Q: The target is a Bacillus RNA polymerase sigma-70 region 2 domain-containing protein: MIRVKDIEIVEGLRKQDMLALHTAIDRYGDLIYKVVHSVLDTAHSKVLVDECVDDILLIVWYNISSYDEKRGKFRNWLISVAKFKAIDYKRKSNKVYQLQEFQQKIYVEGKNVNLTKYEGILSVNIFWEF

The starting nanobody, numbered sequentially along its chain, is: QVQLQESGGGLVQAGGSLRLSCAASGGTSFIKLMAWFRQAPGKAREFAAGINVRRGSTDYEDSVKGRFTISRDNAKNTMYLQMNSLKPEDTAVYYCAANYNFLGLGGFAESNFYYWGKGTQVTVSS

Modelled complex:
């Protein structure tokens, strides 16, 4: 069994080949979770962590064109995407936590996060400027 | 790497029932869709039933609607197919399949599934 090289994964992602996405997840899925966990602490729910990881994978799929081999290795780009998104989730989670403590007295239905998913996709285009 | 193992197949009389199980291990946090496909003798493999593991929504091939029920136990990472009112034409090898479907595209099309079990035989006698 021969391991697929990162360049082959990247080339497949650029062609929107779903096998390449599955290969990336098999190779880097644990790394992505590790990075997300290093940013989101034990106060964050498993559901929130899973949503963050899903958004990271969507960024990889839709924004692989922003990865430039001349600027660094694919693994490092992936860590940067994961860190950026996890930091974004941490800020939003802290706002939701604060609102939930307040809401116990008011019982007001909180915000739904559908729009945040699309905003996360838009912000990935700046990762290489850091 | 996701691994899938089916169980619960066997021989049953027409009108009878069977319950298939598919246990998932390895990388299960990434699974978004699970499905049962079946392959009758001399026929192409075809979709039977599927479930979105996070939303719980289900879909069925028309020929099994009302007779088959797909469900999942998230704590055990196990998918079930309850098959009632079985007919001889339900005779097939039943395969468990899973994918990461992060795009929400392709639904339960066979080409959308990357991970497959080895299959379990269901035989329905007249």
């Amino acid at each position: 069994m021969i391991r697929v090289k990162d360049i082959e994964i990247v080339e497949g992602l650029r062609k929107q080949d779903m096998l390449a996405l599955h290969t990336a997840i098999d190779r880097y899925g644990d790394l992505i979770y590790k990075v997300v966990h290093s940013v989101l602490d034990t106060a964050h729910s498993k559901v929130l962590v899973d949503e963050c990881v899903d958004d990271i994978l969507l960024i990889v799929w839709y924004n692989i064109s922003s990865y430039d081999e001349k600027r660094g290795k694919f693994r490092n780009w992936l860590i940067s995407v994961a860190k950026f998104k996890a930091i974004d989730y941490k800020r939003k989670s802290n706002k939701v936590y604060q609102l939930q403590e307040f809401q116990q007295k008011i019982y007001v239905e909180g915000k739904n996060v559908n729009l945040t998913k699309y905003e996360g996709i838009l912000s990935v285009n700046i990762f290489w400027e850091f | 790497q996701v691994q899938l193992q089916e169980s619960g197949g066997g021989l049953v009389q027409a009108g009878g029932s069977l319950r298939l199980s598919c246990a998932a291990s390895g990388g299960t946090s990434f699974i978004k869709l699970m499905a049962w496909f079946r392959q009758a003798p001399g026929k192409a493999r075809e979709f039977a039933a599927g479930i979105n593991v996070r939303r719980g929504s289900t879909d069925y091939e028309d020929s099994v609607k009302g007779r088959f029920t797909i469900s999942r136990d998230n704590a055990k990472n196990t998918m079930y197919l309850q098959m009632n009112s079985l007919k001889p034409e339900d005779t097939a090898v039943y395969y468990c399949a899973a994918n990461y479907n992060f795009l929400g595209l392709g639904g339960f099309a066979e080409s959308n599934f990357y991970y497959w079990g080895k299959g379990t035989q269901v035989t329905v006698s007249s």

A: All structures and binding changes here are computed predictions, not measurements.

Q: What happens with N99->L and Y114->T in the binder's CDR3?

A: Predicted affinity is lower, so the start remains the working design. The swaps remove a polar amide and an aromatic ring, but neither design has a reliable placement on the target, so contacts cannot explain the drop.

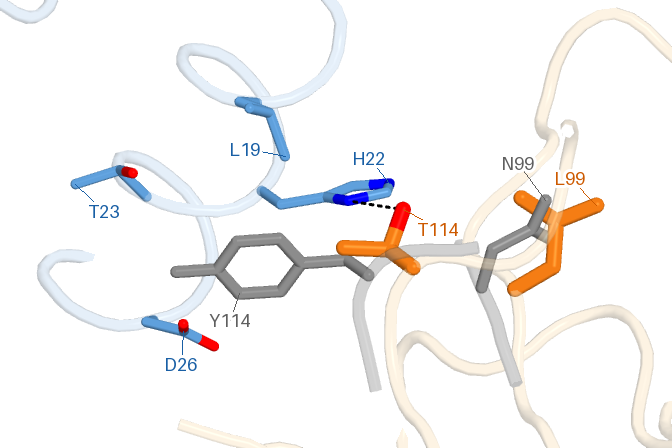
N99->L and Y114->T near target L19, H22 and D26, with old side chains gray, new ones orange and target residues blue. In every panel, a dashed line is a polar contact in that particular model; the discussion ignores those that don't recur across predictions.

Q: How about F30->A in CDR1 with Y100->S in CDR3?

A: This candidate is expected to be a weaker binder and is dropped. Small side chains replace two rings, and the binding position stays uncertain.

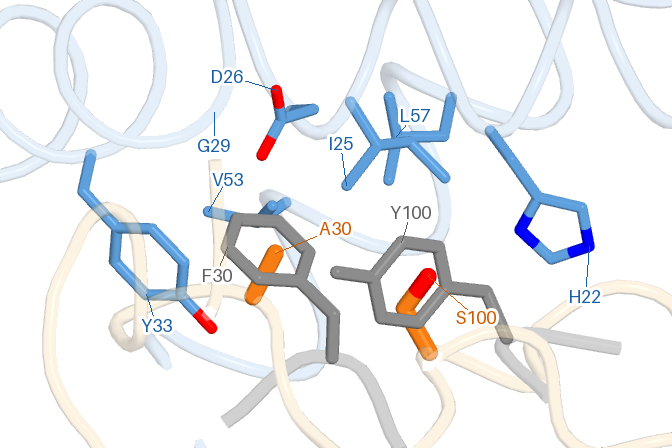
F30->A and Y100->S near target H22, I25, D26 and G29.

Q: And F30->I and K32->R in CDR1, with Y100->I?

A: Predicted affinity is about unchanged, and the start stays. These swaps preserve hydrophobic character and positive charge, but there are still no trustworthy contacts to compare.

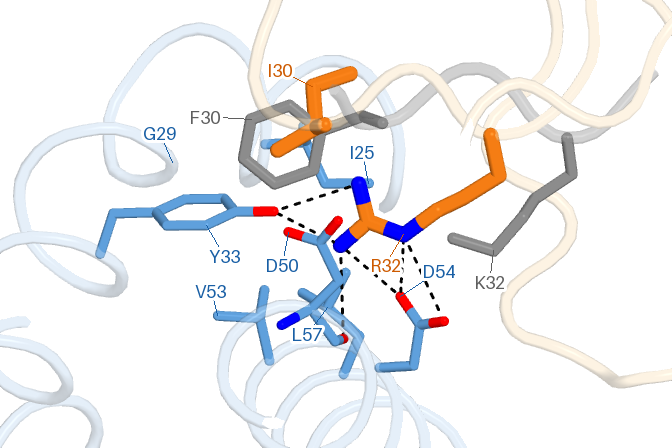
F30->I and K32->R near target I25, G29, V53 and D54.

Q: What about S29->R in CDR1 with Y114->F?

A: The predicted effect is strongly positive, making this the working design. The nanobody now has a well-defined placement. Its R29 forms a salt bridge with target D30 and lies against Y33, while its F114 rests on target M18, L19 and H22. Arginine plausibly suits the acidic residue, and a ring without a hydroxyl the largely nonpolar patch, though neither swap can be credited alone.

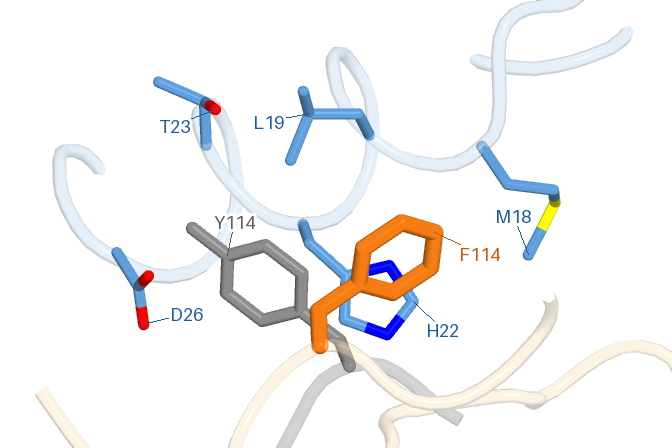
Y114->F beside target M18, L19 and H22.

Q: What do F102->M and L103->I do in CDR3?

A: The predicted effect is roughly neutral, so they are not adopted. Binder M102 keeps phenylalanine's contacts with target L21, L57 and L58 and adds D54. Binder I103 keeps target W61 but trades Y62 for M18 and L21. Binder Y100 also stops packing against target D26. This hydrophobic patch seems to accept either pair.

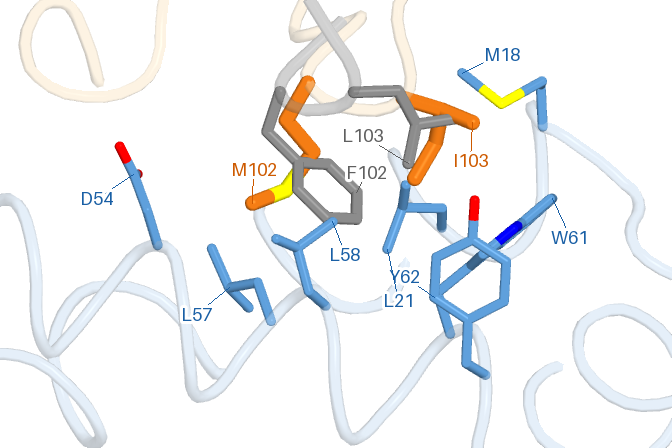
F102->M and L103->I among target L21, L57, L58 and W61.

Q: How does R29->G with F114->M fare?

A: Predicted affinity is far lower, and the candidate is rejected. Its placement becomes uncertain. Glycine has no side chain to reach target D30 or Y33, and methionine offers no flat ring to target M18, L19 and H22. Either loss could be responsible.

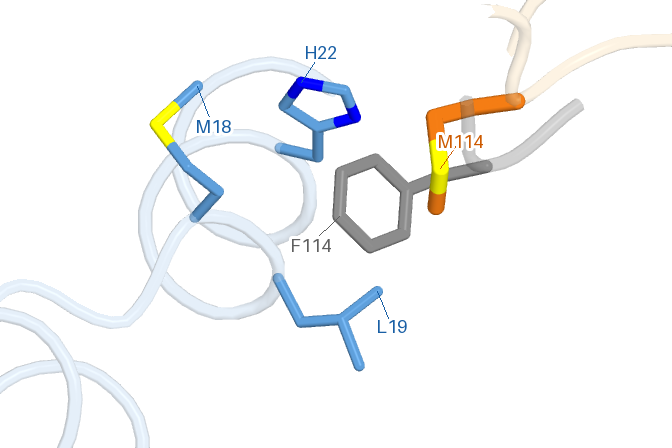
F114->M beside target M18, L19 and H22.

Q: And F30->D with Y115->E in CDR3?

A: This is expected to be a much weaker binder, so the working design stands. Before, binder F30 sits against target I25 and G29, while binder Y115 meets target H22 and hydrogen-bonds to D26. Afterward, no dependable arrangement emerges. Both rings are gone, and the new negative charges may repel target D26 and D30.

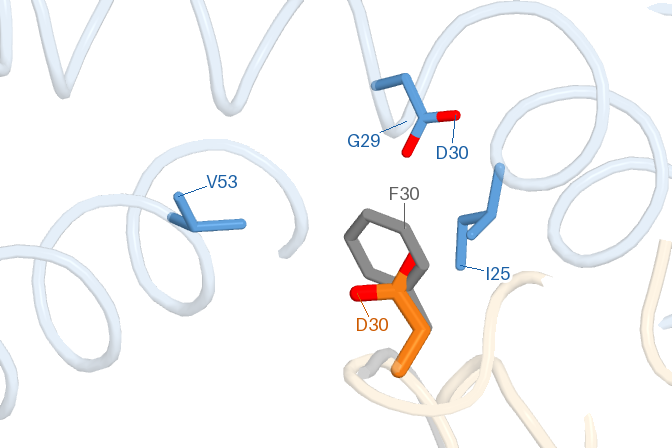
F30->D near target I25, G29 and D30, with the candidate laid onto the earlier design's pose.

Q: What comes of F102->W and N112->K, both in CDR3?

A: The predicted effect is negative, and neither is kept. Binder W102 retains target L21 and L57 and gains I25 and D54, but loses L58. Binder position 112 has no consistent target contact either way. The larger ring may fit the leucines less well, although an indirect effect of lysine is possible.

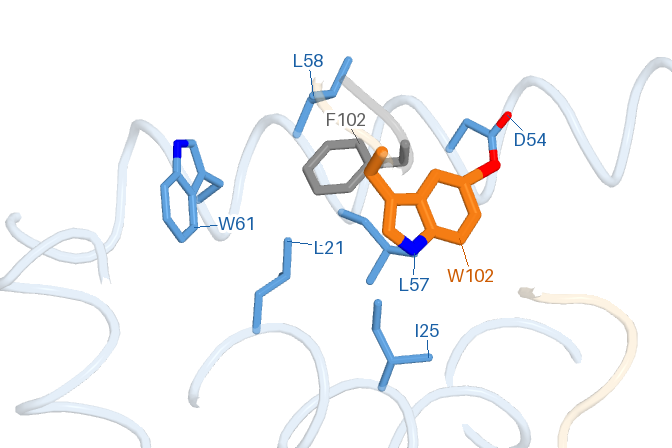
F102->W among target L21, I25, D54, L57 and L58.

Q: How about F30->L with Y115->H?

A: Predicted affinity is much lower, so F30 and Y115 stay. The candidate cannot be placed reliably, even with these milder substitutions. Leucine may cover target I25 and G29 less well, and the shorter histidine may miss the hydrogen bond to target D26.

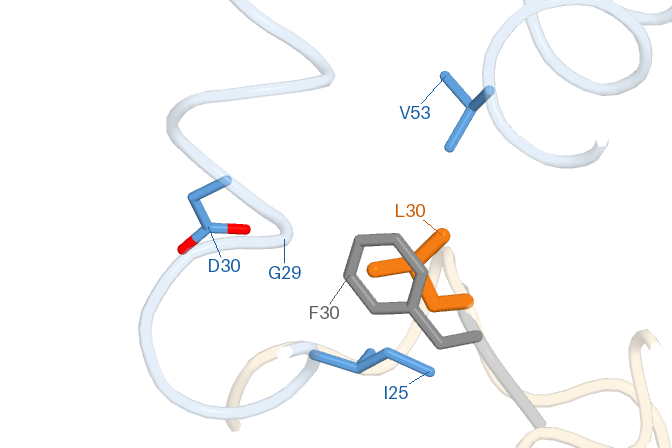
F30->L near target I25, G29, D30 and V53.

Q: What if N99->S accompanies F102->M and L103->I?

A: This candidate is expected to be a stronger binder and becomes the working design. Binder M102 holds target L57 and L58 but leaves L21, and binder I103 holds target W61 while exchanging Y62 for M18. Binder Y100 again loses its packing against target D26. Since those two swaps were neutral as a pair, serine appears to make the difference in this setting. Like asparagine, it only grazes target H22, so the contacts do not show why.

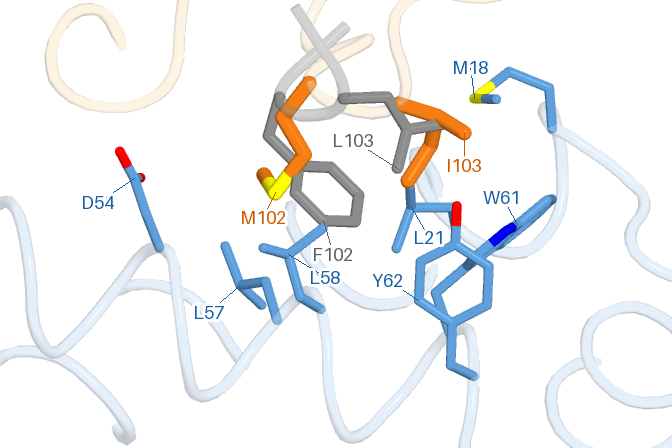
F102->M and L103->I among target M18, L57, L58 and W61.

Q: What about R29->F with N101->V in CDR3?

A: The predicted effect is strongly negative, and both are discarded. Binder F29 still lies against target Y33 but cannot form the salt bridge with D30. Binder V101 keeps target M18 and adds L21 and H22, and binder F30 gains target Y33. However, binder M102 loses target L57 and L58. The added packing apparently cannot make up for what is lost.

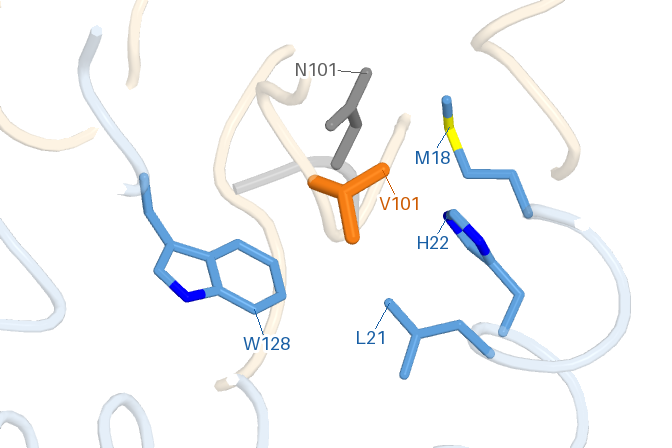
N101->V near target M18, L21 and H22.

Q: And R29->K with Y100->W?

A: A far weaker binder is expected, so the working design is unchanged. Binder Y100 normally nestles against target H22 and I25, with a backbone hydrogen bond to H22 and a hydrogen bond to D26. The candidate has no convincing placement. Tryptophan is bulkier and lacks the hydroxyl, while lysine keeps the charge but may not reproduce arginine's fit with target D30 and Y33.

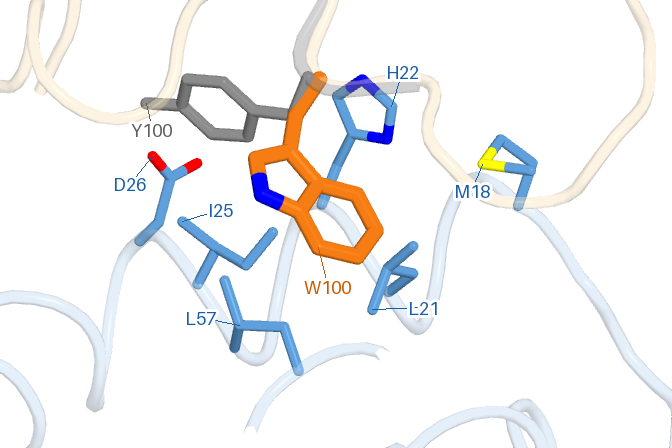
Y100->W near target H22, I25 and D26, with the candidate laid onto the earlier design's pose.

Q: What do R54->K in CDR2 and L105->S in CDR3 do?

A: Predicted affinity is higher, and both enter the working design. The contacts do not explain this: binder R54 forms a salt bridge with target D54, which binder K54 merely brushes, and binder position 105 has no stable target contact before or after. Replacing an unused hydrophobic side chain might help the loop, but that is conjecture.

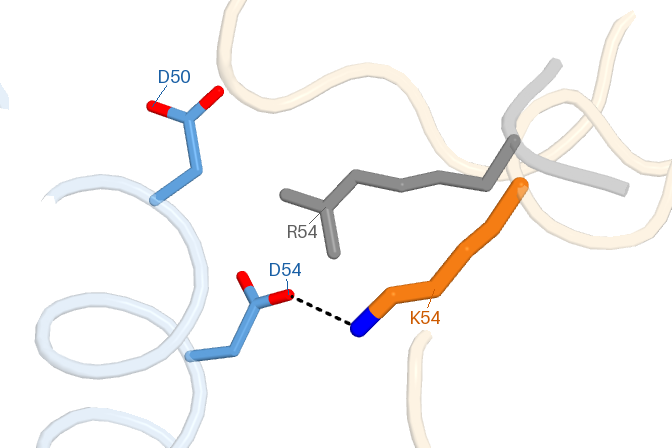
Binder R54->K near target D50 and D54.

Q: How do S99->T, M102->F and I103->L fare?

A: Their predicted effect is negative, so they are left out. Binder T99 grazes target H22 as serine does, and binder L103 meets the same target M18, W61 and Y62 as isoleucine. Binder F102 keeps target L57 and L58, trading D54 for L21. Such similar contacts leave the cause unclear.

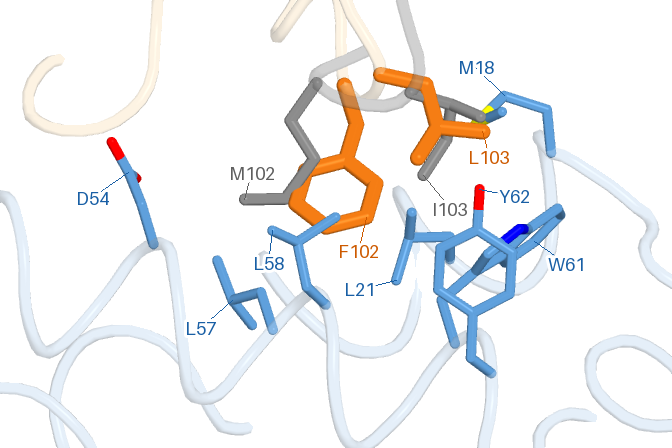
M102->F and I103->L among target M18, L57, L58, W61 and Y62.

Q: And K54->R with M102->F?

A: Predicted affinity is lower, so K54 and M102 stay. Binder R54 regains its salt bridge with target D54, while binder F102 again exchanges target D54 for L21. Restoring that salt bridge evidently does not guarantee a gain, though the two swaps' effects cannot be separated.

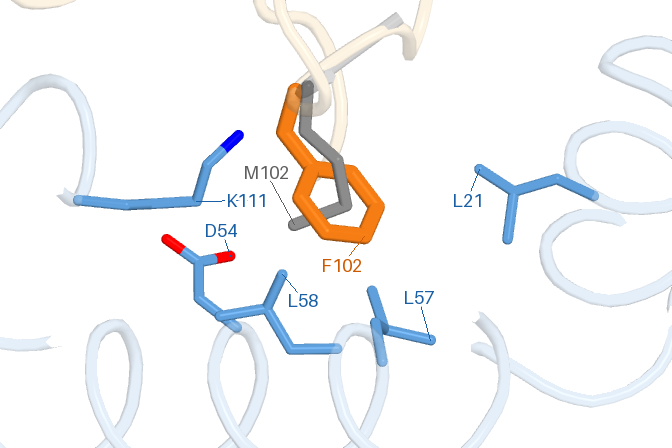
M102->F near target L21, D54, L57 and L58, with the old binder laid onto the new pose.

Q: Which design comes out best overall?

A: The working design, carrying S29->R, R54->K, N99->S, F102->M, L103->I, L105->S and Y114->F, is expected to be a far stronger binder than the start and has a confidently modelled interface: QVQLQESGGGLVQAGGSLRLSCAASGGTRFIKLMAWFRQAPGKAREFAAGINVKRGSTDYEDSVKGRFTISRDNAKNTMYLQMNSLKPEDTAVYYCAASYNMIGSGGFAESNFFYWGKGTQVTVSS

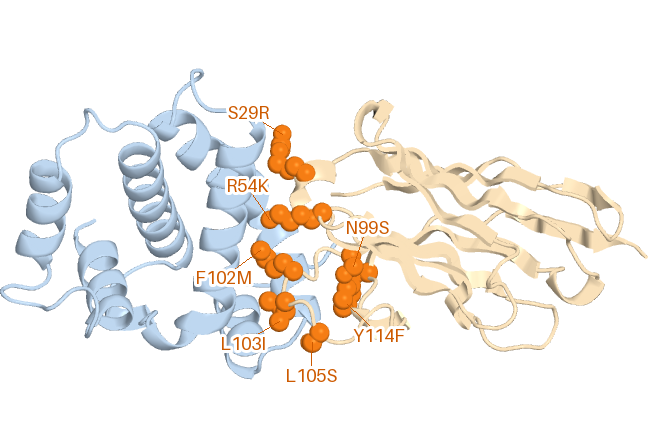
The final complex, with the target pale blue, the binder pale orange and side chains that differ from the start as orange spheres.

Q: What does this target want from a binder?

A: The predictions favor hydrophobic packing along its helices, with polar partners for its aspartates. In CDR1, that means R29 for target D30 and Y33, an aromatic F30 for target I25, G29 and V53, and a positive K32 for target D54.

In CDR3, they favor Y100 and Y115, which pack against target H22 and hydrogen-bond to D26, and F114 against target M18, L19 and H22. Binder N101 also meets target M18, while the nonpolar binder M102 and I103 cover target L57, L58, W61 and Y62. Binder S99 and the K54 and S105 pair are favored for less evident reasons.

The predictions argue against replacing binder R29, putting acids near target D26 and D30, removing the interface rings, or placing tryptophan at binder position 100 or 102, although each warning comes from swaps made in combination.